# Designing a minibinder against ImuA

The target is the translesion DNA synthesis-associated protein ImuA from Thiorhodovibrio, or possibly one domain of it.

Target sequence: MDVVAAAGLAPVSAPGLSPGPVSPPVPRALLEELLAERGDLWRGKGETACAEPGLASGFAALDRALVGGGWPNAGLCEILTDSPGPGLALILPALARLGRQRPWILMAAPPLLPYAPALAARGLEPGRLLVVTCQPVLWVMEQALQAGSCAAVIGWIERGTMADLRRLQLASVQTRTPAFVFRPPAVATQPSPAGLRLQLGAMTPNQLELRLLKQRGRSATVKLRF

Starting binder sequence: MLNFLNNLNKDKEDKLSKKDRKLLGKAVKLLFRYMDKLDKAKTKEEREKILKEFEKKFSKIAEKADKKNEWLKESFEDGAEDAREDFEELNK

Predicted starting complex, target first:
């Protein structure tokens, strides 16, 4: 079974195919390790900028590696991959947990159409999805982010300028809307205004390697088990 | 709503004047906000009020746009039709 099936592009409700077990309460030792990794950001709360806790990713190893303990609540996250299914599978547990204050999750130009039964099996109500196949992906994402009406905005793009991406970053921050953009791995060497960049790496039926390319000057490799 | 968004065309959008591009952006944002309000509404009467408010604001935007641009005119017509179709779908 491959990671594409886990993204809802094929049935993903088979036993043993889930984005990790329901995690027990965080052990004290792990919490202390996570706090130490975040350094001055947590200690400087009255005097320097501090990160808000992130959206739990559904993967303990990823949450330990992310500065906010999960995906950013606001600001652009770039996910670099040639593989459309694994990317969506990576963020799907967080999408399924999004509150209903904002009803819609926008998916702009997904390379494969989401399969509703598979998403429902993963806890994401299909009625929340707005799937659009527009050509101006970055512009539509920007308008949706500025409107502030979506719980999350996700786009798949091949090309984009620094200016385009900066506008997404700004809009996402302004309305506090999680924004994810999937881009080809080739752009890894280009600068980006995103606060978080990941690249999907080695993939086996049971594991997905992630490389954290940009997170406050830190890089890391994380292996997720399925 | 999906017809309006799905028919957006980058080549045509790139050729719009700055004024018309801003107007189109306002229309797209208004549509997203309209869908949010419709989802939260509990009664047909609330949805009717939301639709009428949307139609008023949307038509004001469309009136300011270049009426000689056929693609832009069709885009605004699609948006208005999508909004009414969304309303009718929720009241079935």
């Amino acid at each position: 079974m491959d990671v594409v099936a886990a993204a809802g592009l094929a049935p993903v409700s088979a036993p043993g195919l889930s984005p990790g077990p329901v995690s027990p309460p965080v052990p004290r030792a792990l919490l202390e390790e996570l706090l130490a990794e975040r350094g001055d950001l947590w200690r400087g709360k009255g005097e320097t900028a501090c990160a808000e806790p992130g959206l739990a990713s559904g993967f303990a190893a990823l949450d330990r590696a992310l500065v906010g303990g999960g995906w950013p609540n606001a600001g652009l996250c770039e996910i670099l991959t040639d593989s459309p299914g694994p990317g969506l599978a990576l963020i799907l547990p967080a999408l399924a947990r999004l509150g209903r204050q904002r009803p819609w999750i926008l998916m702009a130009a997904p390379p494969l159409l989401p399969y509703a039964p598979a998403l429902a099996a993963r806890g994401l109500e299909p009625g929340r999805l707005l799937v659009v196949t527009c050509q101006p992906v970055l512009w539509v994402m920007e308008q949706a982010l500025q409107a502030g009406s979506c719980a999350a905005v996700i786009g798949w793009i091949e090309r984009g300028t620094m200016a385009d991406l900066r506008r997404l970053q700004l809009a996402s921050v302004q309305t506090r809307t999680p924004a994810f953009v999937f881009r080809p791995p080739a752009v890894a060497t280009q600068p980006s205004p995103a606060g978080l960049r990941l690249q999907l790496g080695a993939m086996t039926p049971n594991q997905l390697e992630l490389r954290l390319l940009k997170q406050r000057g830190r890089s890391a490799t994380v292996k997720l088990r399925f | 709503m999906l017809n309006f968004l799905n028919n957006l065309n980058k080549d045509k959008e790139d050729k719009l004047s700055k004024k018309d591009r801003k107007l189109l952006g306002k229309a797209v944002k208004l549509l997203f906000r309209y869908m949010d309000k419709l989802d939260k509404a509990k009664t047909k009467e609330e949805r009717e009020k939301i639709l009428k408010e949307f139609e008023k604001k949307f038509s004001k935007i469309a009136e300011k746009a270049d009426k000689k641009n056929e693609w832009l005119k069709e885009s605004f017509e699609d948006g208005a039709e999508d909004a009414r179709e969304d309303f009718e779908e929720l009241n079935k």

All structures and binding outcomes described here are computed predictions rather than measurements.

## Around target residues W139 and V132

Q: After the R21->K substitution in the binder, does predicted binding to the target go down?

A: Yes, it goes down sharply, and the starting design remains the incumbent, the best so far. R21, in the binder's second helix, only grazes the target's W139, yet with lysine the binder cannot be placed with confidence. Both side chains are positive, and so light a contact does not explain the loss.

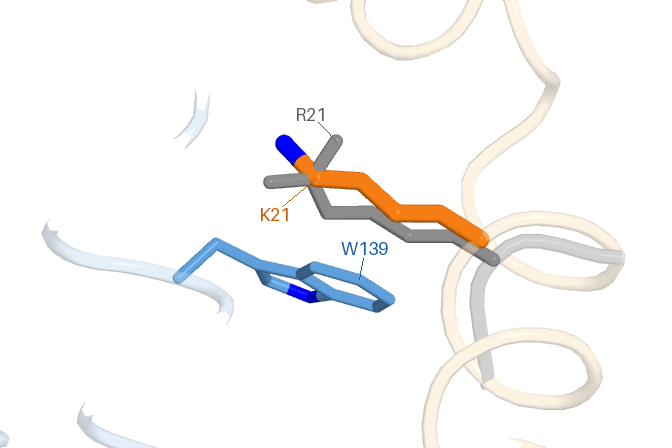
R21->K beside target W139, with the old side chain in gray, the new one in orange and the target in blue. These views use one predicted model apiece and draw its polar contacts as dashes; only those that persist from model to model count as bonds in the text.

Q: Can you tell whether L2->A makes this a weaker binder in the prediction?

A: Yes, it is predicted to be much weaker, so leucine stays. L2 lies in the binder's opening loop and brushes the target's V131 and V132. With alanine, no reliable complex emerges. Losing hydrophobic surface may matter, though these marginal contacts hardly account for the size of the effect.

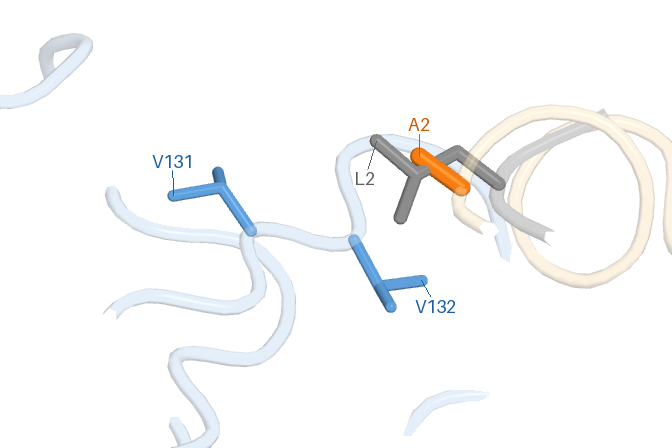
L2->A beside target V131 and V132.

Q: If L5->Y goes into the binder, is the modelled complex more or less stable?

A: Far less stable in the model, and the substitution is dropped. L5, in the same loop, rests against V132 on a target strand, while the tyrosine design has no dependable binding position. A larger ring with a polar tip may fit poorly where two aliphatic side chains meet.

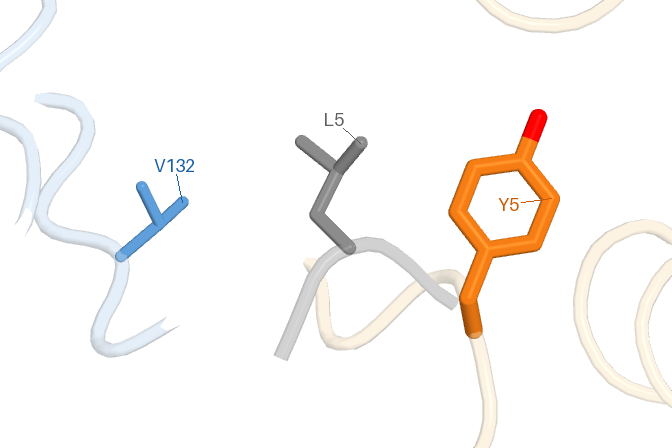
L5->Y near target V132, with the variant laid onto the earlier design's pose.

Q: With V28->S, does computed binding fall?

A: Yes, computed binding falls steeply, and the incumbent stands. V28, on the binder's second helix, sits against the target's W139 and Q143. Serine leaves the arrangement of the two proteins uncertain, plausibly because a small polar side chain covers the tryptophan less well than a hydrophobic one.

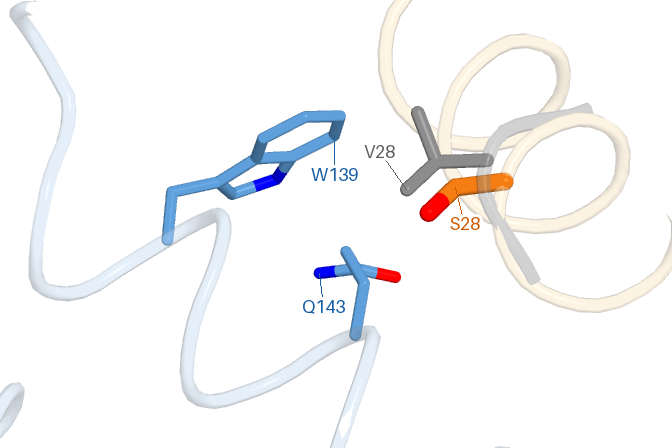
V28->S beside target W139 and Q143.

## The binder's opening loop and helices

Q: Would you expect L2->V/K10->R/E13->Y/R33->H to make a weaker binder?

A: Yes, it is predicted to be weaker, and the set is discarded. In the binder's loop, V2 settles against target L130 while M1 loses that contact. In its first helix, K10's backbone hydrogen bond to target Q135 is gone, and R10 lies near the target's R159, another positive charge. Y13 keeps the hydrogen bond and packing that E13 has with target W139 and adds P136.

On the second helix, R33 hydrogen bonds to the target backbone at Q146 and A147, whereas the shorter H33 merely skims target S149. Binder F32 gains contacts with target A147 and S149, but binder L8 and K29 lose their packing against W139 and A147, respectively. Charge repulsion and lost hydrogen bonds are plausible costs, although no single substitution can be blamed.

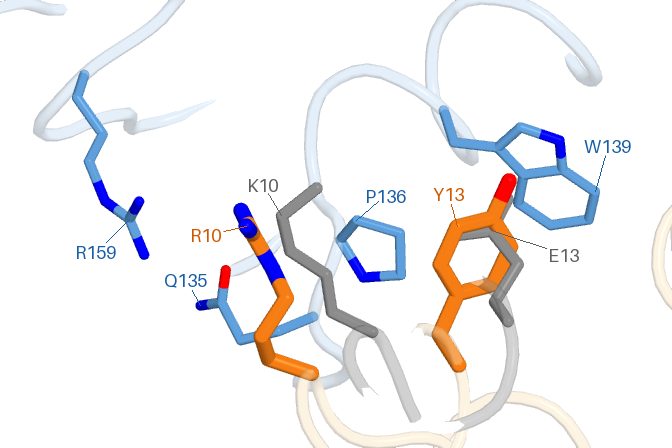
E13->Y/K10->R with target Q135, P136, W139 and R159.

Q: Is the predicted complex more or less stable with M1->I?

A: It is predicted to be about equally stable, so the incumbent keeps methionine. The binder's M1 leans on target L130, while I1 finds no lasting partner. Binder L2 takes up the contact with L130, which may be why little changes.

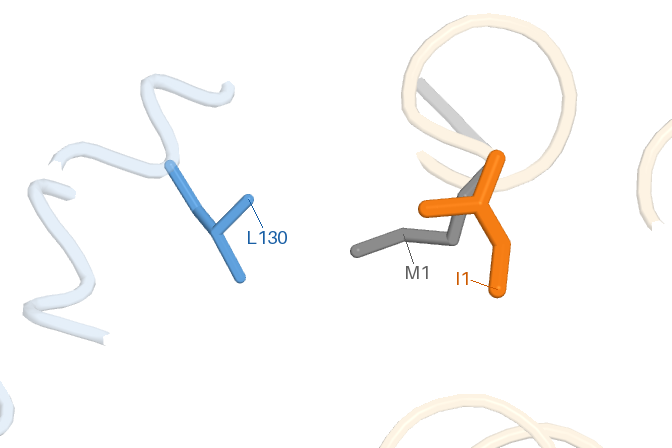
M1->I near target L130.

Q: After R21->F, does modelled binding go down?

A: Yes, it goes far down in the model, and arginine stays. In place of R21's faint contact with target W139, there is no trustworthy complex at all. An aromatic ring can in principle stack against tryptophan, but nothing here shows it doing so.

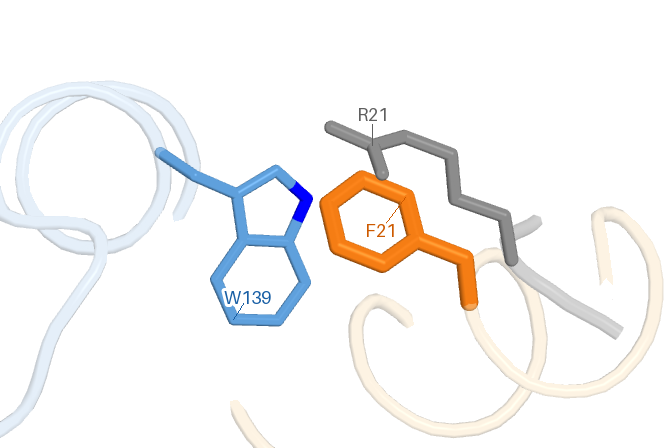
R21->F beside target W139.

Q: Might R21->Y make the design a weaker predicted binder?

A: Yes, a far weaker one by prediction, and it is set aside. Tyrosine offers a hydroxyl as well as a ring, yet the binder's position is again unresolved. The starting design is sensitive at this second-helix site for reasons that its light touch on target W139 does not reveal.

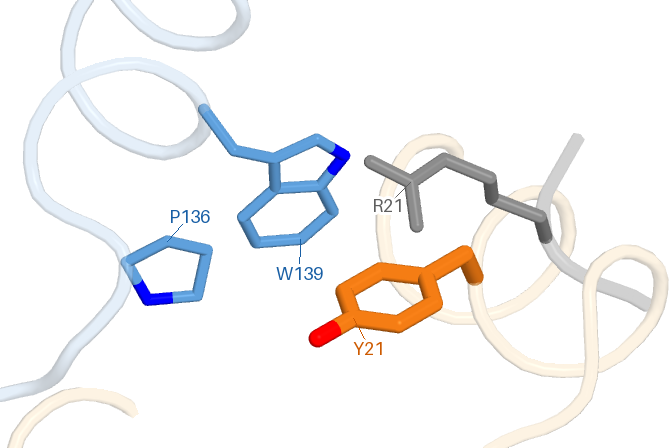
R21->Y beside target P136 and W139.

Q: If the binder takes K29->F, is the computed complex more or less stable?

A: It is computed to be much less stable, leaving the incumbent unchanged. K29, on the second helix, lies along the target's Q143, Q146 and A147 and hydrogen bonds to Q146. The phenylalanine design has no convincing placement. Its ring cannot donate that bond, which suggests that this glutamine-rich patch prefers a flexible side chain with a polar end.

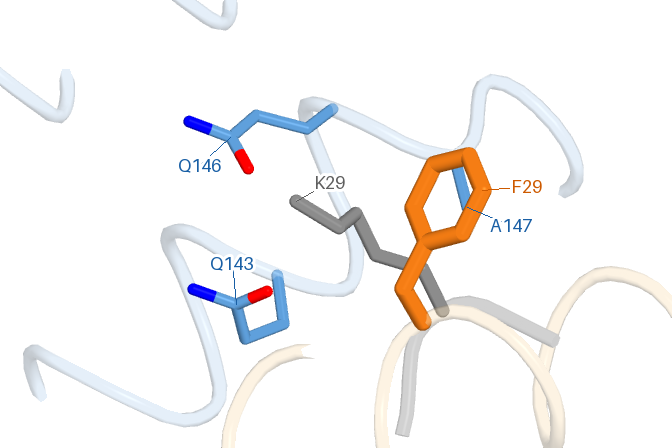
K29->F beside target Q143, Q146 and A147.

Q: Does predicted binding drop after L5->Y/N9->D/V28->F/D39->E?

A: Yes, predicted binding drops greatly, and none of these is kept. In the incumbent's loop, L5 meets target V132 and N9 brushes Q135 and P136. On its second helix, V28 meets target W139 and Q143, and D39 meets P103 and W104. The new design gives no reliable structure to compare. L5->Y is already very damaging alone, so the result says little about its companions.

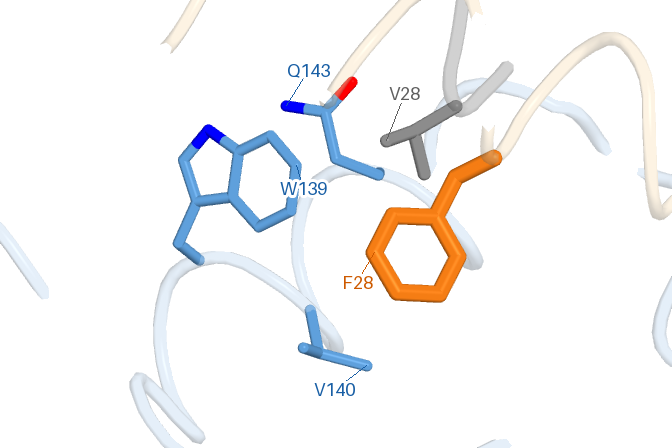
V28->F beside target W139, V140 and Q143.

Q: Can you say whether L2->Q gives a weaker binder in the model?

A: Yes, the model makes it weaker, and leucine is retained. The loop's glancing contact shifts from target V131 and V132 to L130 and V131. Binder K10 engages target Q135 more closely and F32 reaches A147, but binder E13 loses its hydrogen bond to W139 and D39 leaves W104. A polar residue may suit this hydrophobic strand less well, with effects that spread along the interface.

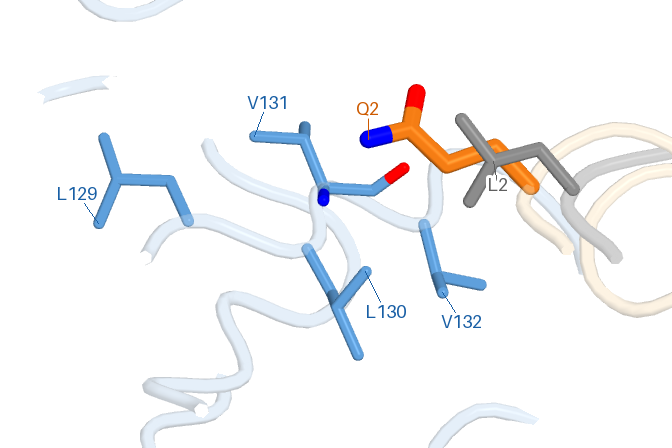
L2->Q beside target L129, L130, V131 and V132.

## The second helix and its neighbours

Q: If F32->L goes into the binder, is the predicted complex more or less stable?

A: More stable, by prediction, and this design becomes the incumbent. F32, on the second helix, packs against the target's L130, A144 and C150. L32 keeps A144, trades the others for A147, and forms a hydrogen bond from its backbone to target S149. The smaller side chain is still hydrophobic and may let the helix seat more comfortably.

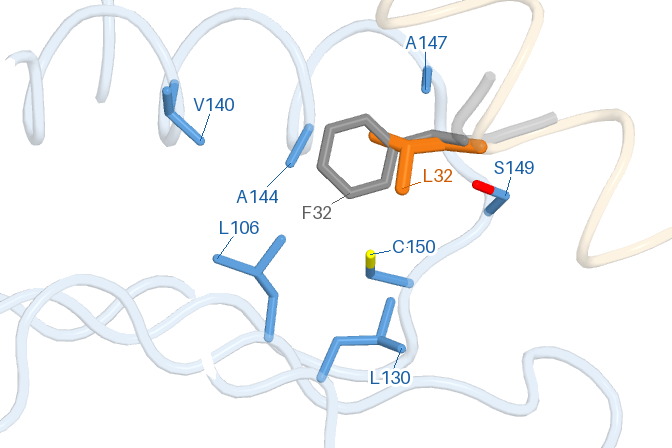
F32->L among target L106, L130, V140, A144, A147, S149 and C150.

Q: After L31->H is added, does computed binding go down?

A: No, computed binding goes up instead, and H31 joins L32 in the incumbent. Neither leucine nor histidine at this second-helix position keeps in contact with the target. Elsewhere, binder L2 now packs against target V132, L8 forms a backbone-to-backbone hydrogen bond with target Q135, and N9 rests on that same glutamine. Binder E13 loses its packing against target W139. The benefit appears indirect, perhaps through how the binder holds its own shape.

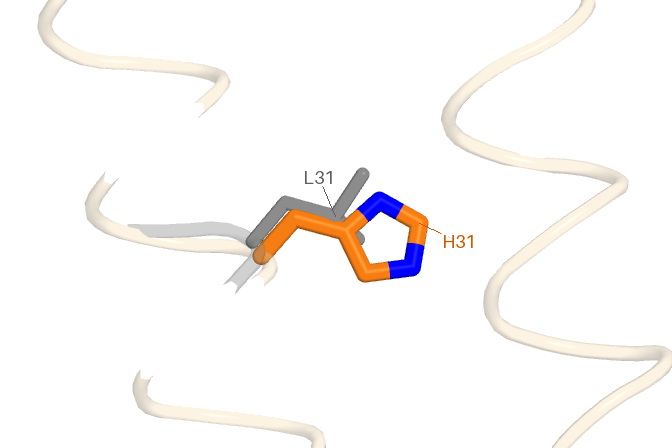
L31->H, with no target residue close enough to be drawn.

Q: Would you expect E13->F/R21->K/K29->R/D39->Y to make a weaker binder?

A: It is predicted to be stronger, in fact, and the whole set passes into the incumbent. On the first helix, E13 packs only against target P136, while F13 covers W139 too, a natural pairing of rings. On the second helix, R29 preserves lysine's contacts, and its branched polar head adds a hydrogen bond to target Q143. Where D39 rests only on target P103, the larger Y39 also reaches W104 and R128 and hydrogen bonds to the latter.

Meanwhile, target W139 loses packing from binder L8, and K21 only grazes it, whereas R21 packs against it in the preceding incumbent. The gain cannot be assigned to any one substitution. Notice that R21->K, so costly in the starting design, is tolerated here: its effect depends on the surrounding sequence.

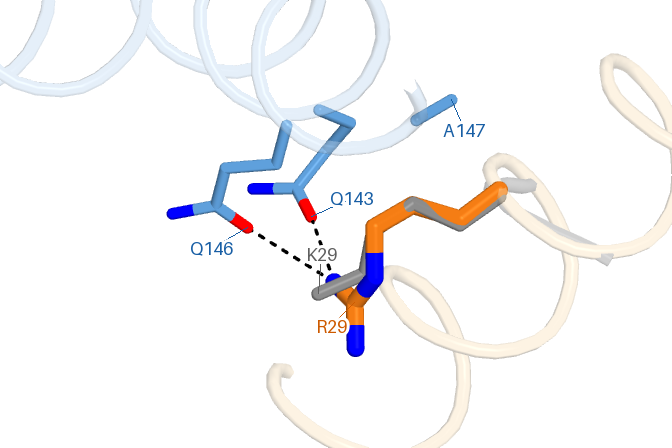
K29->R beside target Q143, Q146 and A147.

## Along the target's T133 to P136 loop

Q: With F13->I in the binder, is the modelled complex more or less stable?

A: About equally stable in the model, so F13 stays. Isoleucine covers the same target residues, P136 and W139, suggesting that an aromatic ring is not essential. Binder L8 regains target W139 and K10 meets P136, while binder L2 leaves V132, and L8 and N9 lose their contacts with Q135. These shifts may roughly cancel.

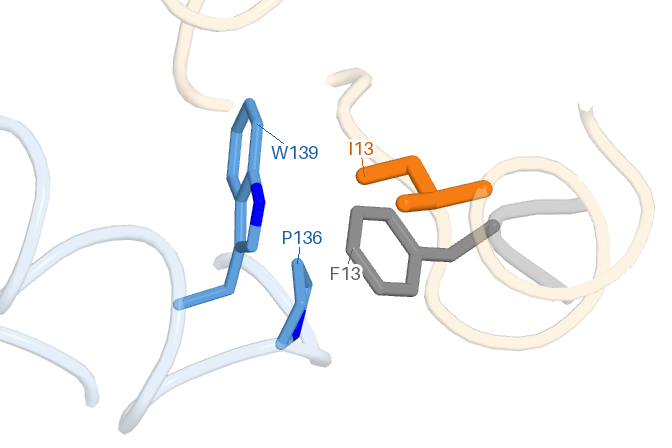
F13->I beside target P136 and W139.

Q: Does predicted binding go down after L5->I/N6->Q/V28->L/R33->M?

A: No, predicted binding stays about level, and the incumbent is kept. Binder I5 still meets target V132, and L28 still meets W139 and Q143, as one might expect of aliphatic replacements. In the loop, the longer Q6 keeps N6's hydrogen bond to target T133 and adds bonds to the backbone of V131 and T133. On the second helix, M33 cannot make arginine's bonds to the target backbone and only brushes A147 and S149. Binder L8 gains target W139 as L2 loses V132. Gains may offset losses, but the design does not separate them.

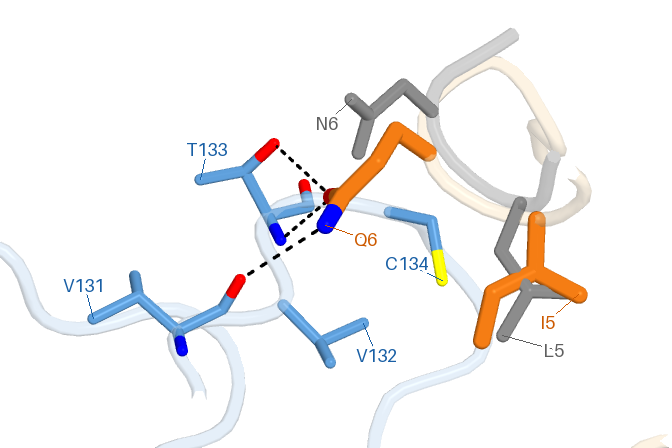
N6->Q/L5->I beside target V131, V132, T133 and C134, with the old binder laid onto the new pose.

Q: Might K10->T make this a weaker binder in the prediction?

A: No, the predicted strength is roughly equivalent, and lysine stays. This first-helix position hydrogen bonds to target Q135 through its backbone, which threonine also does. Threonine adds another hydrogen bond to Q135 without evident benefit, perhaps because such a bond competes with water.

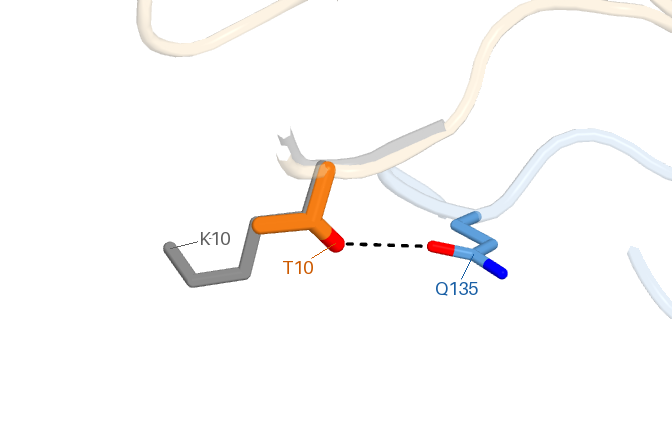
K10->T beside target Q135.

## The whole interface

The best design carries E13->F/R21->K/K29->R/L31->H/F32->L/D39->Y. It is predicted to bind far better than the starting design, and its interface is modelled with confidence.

Final binder sequence: MLNFLNNLNKDKFDKLSKKDKKLLGKAVRLHLRYMDKLYKAKTKEEREKILKEFEKKFSKIAEKADKKNEWLKESFEDGAEDAREDFEELNK

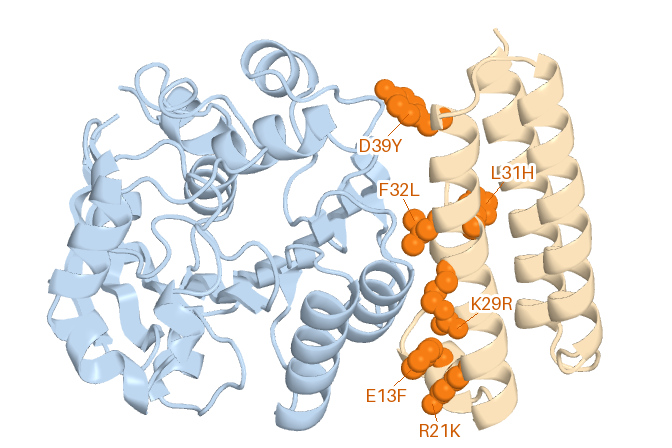
The final complex, with the target in pale blue, the binder in pale orange and the side chains that differ from the start as orange spheres.

The predictions favor hydrophobic cover for the target's L130, V132, P136 and W139, supplied by the binder's M1, L2, L5, L8, F13, L24, V28 and M35. Aliphatic side chains suit binder positions 2, 5 and 28, and phenylalanine and isoleucine serve about equally at 13. Leucine is favored over phenylalanine at 32, against target A144 and A147, and histidine over leucine at 31, without direct contact.

On the polar side, the favored design hydrogen bonds to target T133 through N6 and to Q135 through its backbone. It offers R29 to the target's Q143 and Q146, R33 to the backbone of Q146 and A147, and Y39 to the patch of P103, W104 and R128, though R29 and Y39 are supported only as part of a combination.

The predictions argue against alanine or glutamine at binder position 2, tyrosine at 5, aromatic rings at 21, serine at 28 and phenylalanine at 29, at least in the starting sequence where each is tested.